# Antibody recognition of the molybdopterin synthase catalytic subunit

The target is the molybdopterin synthase catalytic subunit from Campylobacterales.

Target sequence: MLKIIQGALDTRELLKAYQEEACAKNFGAFCVFVGIVRKEDNIQGLSFDIYEALLKTWFEKWHHKAKDLGVVLKMAHSLGDVLIGQSSFLCVSMGKNRKNALELYENFIEDFKHNAPIWKYDLIHNKRIYAKERSHPLKGSGLLA

Starting antibody Fv, numbered sequentially along each chain: VH: QVQLQESGPGLVKPSETLSLTCTVSGFILSRIFVHWVRQAPGKGLEWLGVINTGGFTAYNTPFTSRLTISVDTSKNQFSLKLSSVTAADTAVYYCARQDVPGLRHWGQGTLVTVSS VL: EIVLTQSPDFQSVTPKEKVTITCRASQSVSNSLHWYQQKPDQSPKLLIKHASILVSGIPSRFSGSGSGTDFTLTINSLEAEDAATYYCQQTEELPTTFGQGTKLEIK

All structures and effects on binding described here are computed predictions, not measurements.

## CDR-H1 and CDR-H3

Trial 1, VH Phe27→Pro + VH Phe33→Met + VL Thr96→Ala, is predicted to weaken binding greatly. In the starting design, VH Phe33 rests against target Leu54, Asn115, Ala116 and Pro117, while the other two residues make little or no contact. The variant cannot be placed reliably, so the cause could be either the missing ring or a loop distorted by proline. The starting design remains the template, the best design so far.

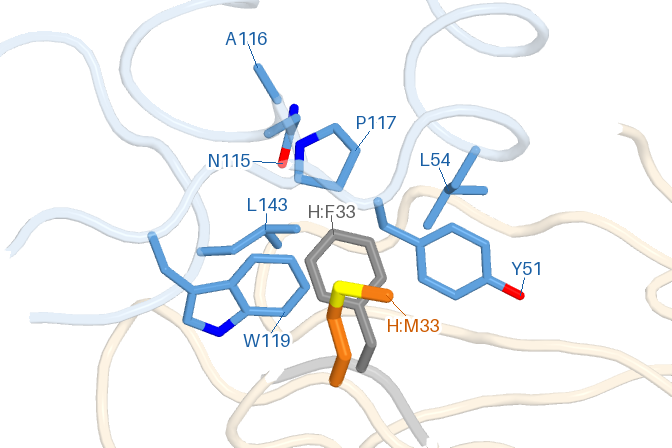
VH Phe33→Met near target Leu54, Asn115 and Pro117, with the old side chain gray, the new one orange and target residues blue. Here and below, any dashes link polar atoms that lie close in one sampled model; the text goes by what most predictions agree on, which may be fewer bonds.

In trial 2, VH Arg31→Gly + VH Gln98→Met, predicted affinity increases. Glycine gives up the arginine's hydrogen bonds to the target backbone at Phe112, Lys113, His114, Ala116 and Ile118, and the antibody shifts. Methionine keeps the glutamine's contacts with target Tyr51 and Trp119 and also reaches Leu54. A flexible, nonpolar chain plausibly suits this hydrophobic patch, although its effect is not isolated. Both substitutions enter the template.

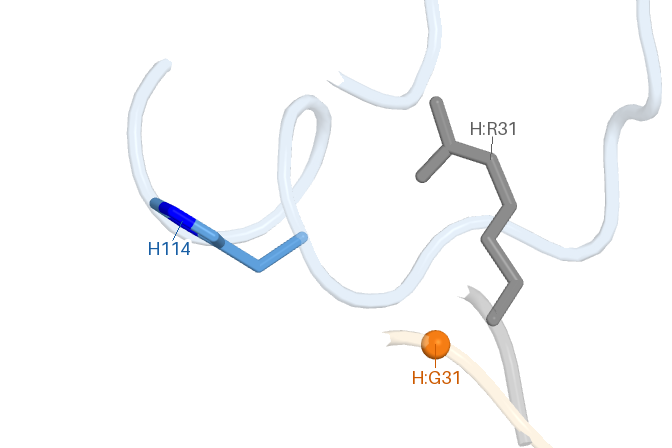
VH Arg31→Gly beside target His114, with the earlier antibody superposed on the new pose.

Trial 3, VH Gly31→Leu + VH Phe33→Leu, leaves predicted affinity essentially unchanged. VH Leu31 gains contact with target Pro117 and Trp119. VH Leu33 keeps target Leu54 and Trp119 but exchanges Ala116 and Pro117 for Tyr51, while VH Met98 loses Trp119. Gains and losses appear to cancel, and the template is retained.

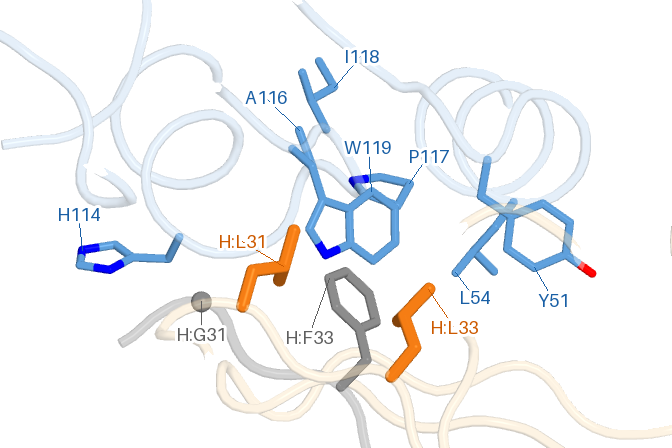
VH Gly31→Leu + VH Phe33→Leu among target Tyr51, Leu54, Pro117 and Trp119.

## CDR-H3, CDR-L3 and neighboring loops

With VH Met98→Val + VL Ser30→Gly + VL Glu92→Arg in trial 4, predicted affinity is lower. The shorter valine still meets target Tyr51 and Trp119 but no longer reaches Leu54. VL Arg92 forms a salt bridge with target Glu52, yet also lies near the positively charged Lys56. VL position 30 has no lasting contact in either form. Reduced packing and charge repulsion may outweigh the salt bridge, and nothing is carried forward.

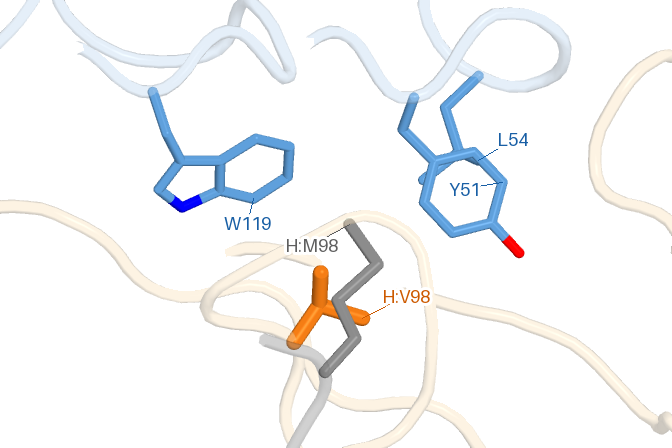
VH Met98→Val with target Tyr51, Leu54 and Trp119.

The trial 5 variant, VH Gly54→Glu + VL Glu92→Leu + VL Leu94→Val, is predicted to bind more weakly. VH Glu54 settles against target His114 and Asn115, and VL Leu92 against target Glu52. However, VL Val94 keeps only target Ala53, losing Leu54 and Thr57, and in the shifted complex VH Asn52 loses its hydrogen bond to the target backbone at Asn115. Either loss could contribute, and the template stands.

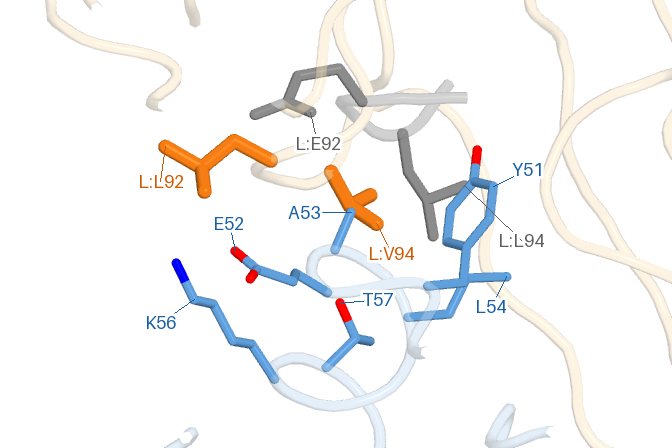
VL Glu92→Leu + VL Leu94→Val alongside target Glu52, Ala53, Leu54 and Thr57.

Trial 6 introduces VH Met98→Pro + VH Val100→Pro, and predicted affinity decreases sharply. The original residues together cover target Asp49, Tyr51, Leu54 and Trp119, whereas the variant yields no dependable complex. Proline restricts the backbone and removes its amide hydrogen, so the pair may deform CDR-H3. Neither is kept.

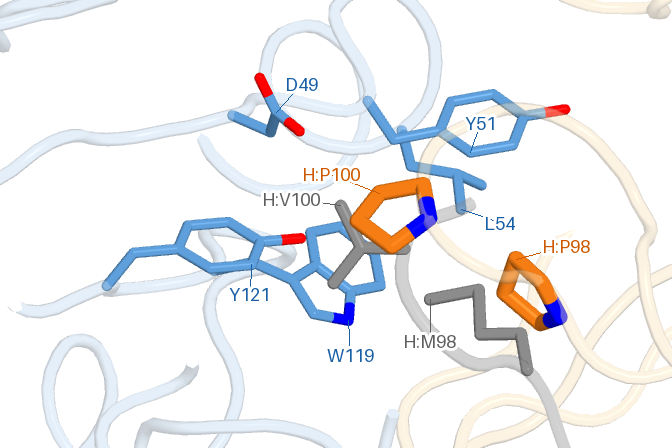
VH Met98→Pro + VH Val100→Pro near target Asp49, Tyr51, Leu54 and Trp119.

## Around target Asn115 and the Leu54 helix

For trial 7, VH Asn52→Tyr + VH Thr57→Trp, predicted affinity is much lower. The compact VH Asn52 bonds to the backbone of target Asn115; tyrosine still hydrogen-bonds to that residue but moves the backbone bond to His114. VH Trp57 loses the bond from its own backbone to target Lys61 and finds no replacement. The antibody shifts, perhaps to accommodate the bulkier rings, and the template is unchanged.

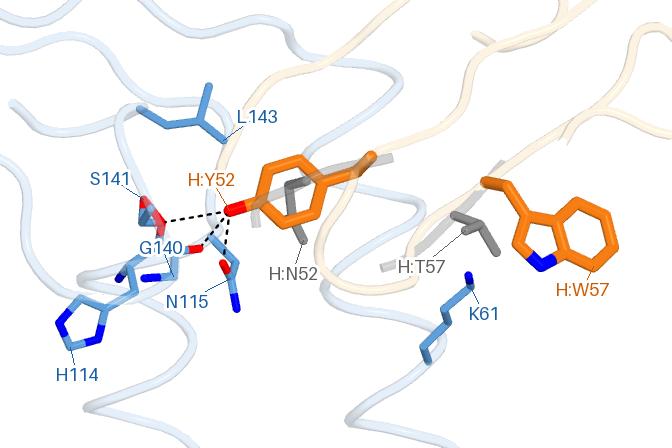
VH Asn52→Tyr + VH Thr57→Trp with target Lys61, His114 and Asn115.

Trial 8, VH Gly31→Asp + VH Phe33→Tyr, is predicted to weaken binding substantially. The aspartate only grazes target Trp119 and Leu143. Tyrosine adds a hydrogen bond to the target backbone at Asn115 but loses the phenylalanine's packing with Ala116 and Trp119. Placing a hydroxyl or a charge beside this largely nonpolar surface may cost more than the bond returns. Both substitutions are discarded.

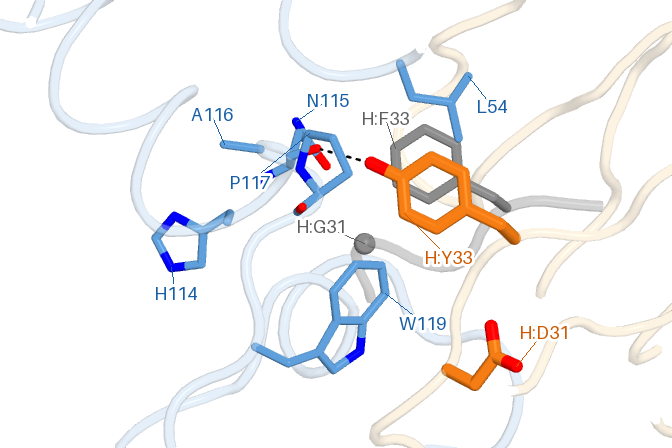
VH Gly31→Asp + VH Phe33→Tyr near target Leu54, Asn115, Pro117 and Trp119.

In trial 9, VH Thr53→Asn + VL Leu94→Val, the antibody is predicted to bind more tightly. VH position 53 loses a marginal contact with target Asn115. VL Val94 releases target Thr57 but holds Ala53 and, unlike in trial 5, Leu54. The pose changes, and these contacts do not explain the gain. The variant becomes the template.

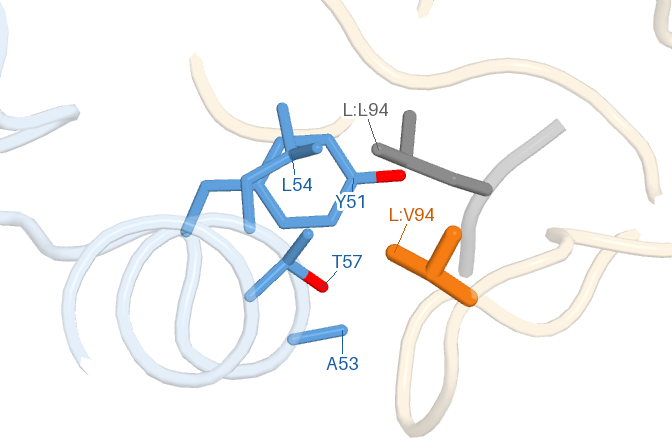
VL Leu94→Val beside target Ala53, Leu54 and Thr57.

## CDR-H1 and the target segment from Lys113 to Trp119

Trial 10 combines VH Gly31→Arg + VH Gly102→Ala + VL Val94→Leu, and predicted affinity is higher. Where glycine merely brushes target Trp119, arginine lies against it and bonds to it through the antibody backbone. It also hydrogen-bonds to the target backbone at Lys113, Ala116 and Ile118, whose carbonyls are natural partners for a guanidinium group. VL Leu94 regains target Thr57, while VH Ala102 makes no persistent contact. Their separate contributions are unresolved, and all three enter the template.

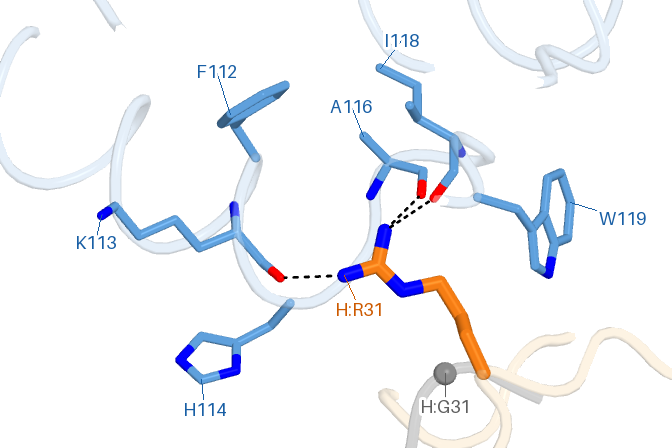
VH Gly31→Arg with target Lys113, Ala116, Ile118 and Trp119.

With VH Arg31→Thr + VH Val50→Tyr in trial 11, predicted affinity decreases steeply. No reliable binding geometry emerges. Threonine is probably too short to reproduce the arginine's bonds, and tyrosine may crowd the spot where VH Val50 meets target Leu54. The template is retained.

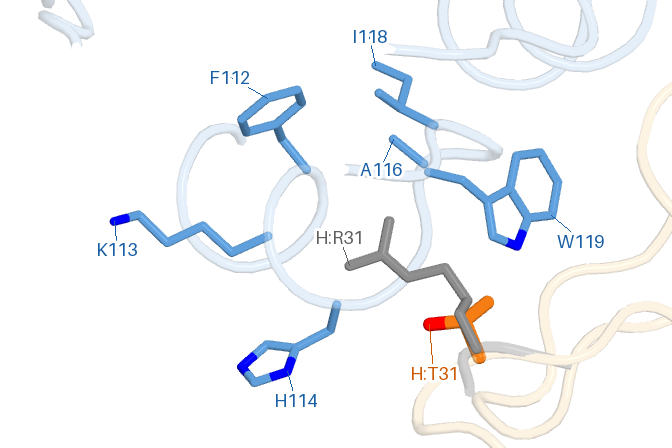
VH Arg31→Thr near target Lys113, Ala116 and Ile118, with the variant superposed on the template's pose.

Trial 12, VH Arg31→Ile + VL Leu94→Met, has about the same predicted affinity as the template. Isoleucine loses the arginine's hydrogen bonds and only skims target Ile118 and Trp119. Methionine keeps target Ala53 and Leu54, trading Thr57 for Tyr51. Either it compensates, or the arginine matters less than its contacts suggest. Neither substitution is adopted.

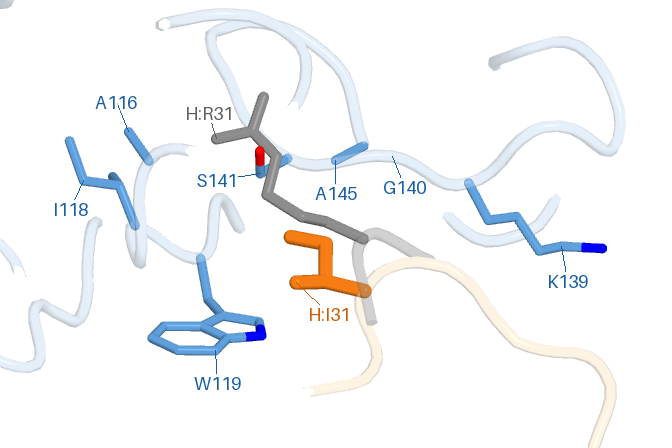
VH Arg31→Ile beside target Ala116, Ile118 and Trp119.

In trial 13, VH Leu29→Asp + VH Arg31→Ser + VL Glu93→Ala, predicted affinity again holds level. Serine forfeits the arginine's bonds, VH Asp29 gains contact with target Leu143, and VL position 93 stays at the fringe of target Ala53. The template is unchanged. This further tolerance at VH position 31 suggests, without proving, that VH Tyr50 is the larger liability in trial 11.

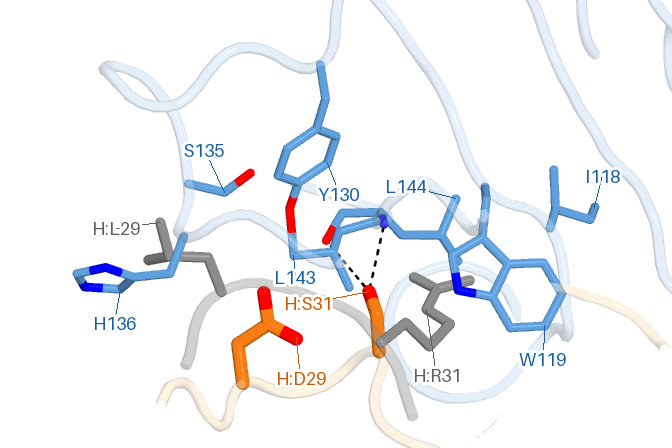
VH Leu29→Asp + VH Arg31→Ser among target Trp119, Tyr130 and Leu143.

The trial 14 variant, VH Ser30→Arg + VH Phe33→Arg, is predicted to bind far more weakly. In the template, VH Ser30 scarcely reaches target Tyr130, whereas VH Phe33 nestles against target Leu54, Pro117 and Trp119. The variant has no well-defined pose, plausibly because a charge is costly to bury in that nonpolar site. Both substitutions are dropped.

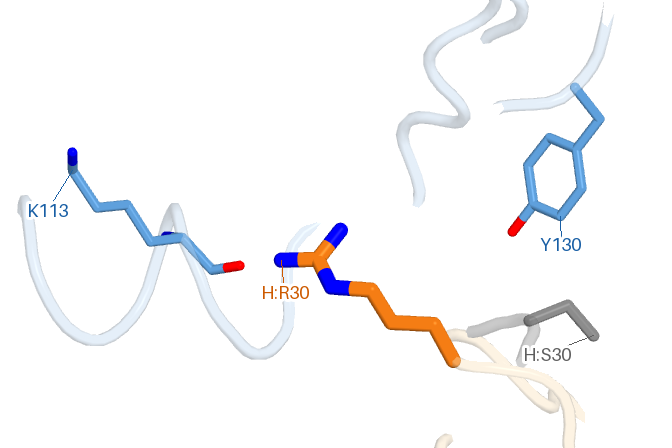
VH Ser30→Arg near target Lys113 and Tyr130, with the variant superposed on the template's pose.

## The interface as a whole

The best design is that of trial 10: VH: QVQLQESGPGLVKPSETLSLTCTVSGFILSRIFVHWVRQAPGKGLEWLGVINNGGFTAYNTPFTSRLTISVDTSKNQFSLKLSSVTAADTAVYYCARMDVPALRHWGQGTLVTVSS VL: EIVLTQSPDFQSVTPKEKVTITCRASQSVSNSLHWYQQKPDQSPKLLIKHASILVSGIPSRFSGSGSGTDFTLTINSLEAEDAATYYCQQTEELPTTFGQGTKLEIK

It differs from the start by VH Thr53→Asn + VH Gln98→Met + VH Gly102→Ala. Its predicted affinity is much higher, and its interface is modelled with confidence.

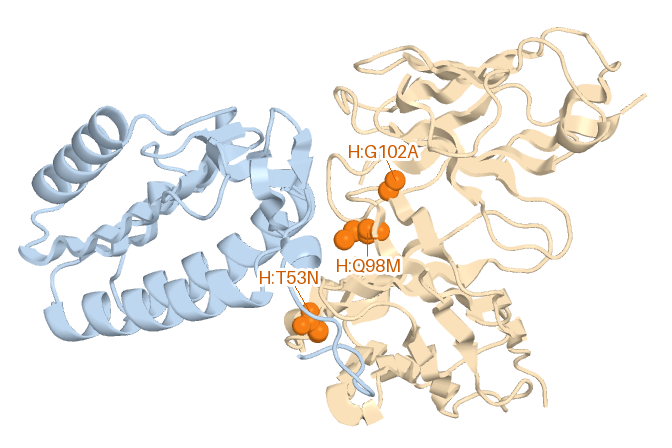
The final complex, with the target pale blue, the antibody pale orange and side chains that differ from the start as orange spheres.

The predictions favor nonpolar coverage of target Tyr51, Leu54, Pro117 and Trp119. This comes from phenylalanine at VH 33, flexible methionine at VH 98, compact valines at VH 50 and 100, and a hydrophobic residue such as leucine at VL 94. VH Phe56 extends the packing to target Trp58 and Lys61, while the small, polar VH Asn52 and the backbone of VH Thr57 hydrogen-bond to target Asn115 and Lys61, respectively. Arginine at VH 31 suits the target backbone but appears replaceable.

Although every substitution is tested in combination, the predictions argue against charge or a hydroxyl at VH 33, prolines at VH 98 and 100, and large rings at VH 50, 52 and 57.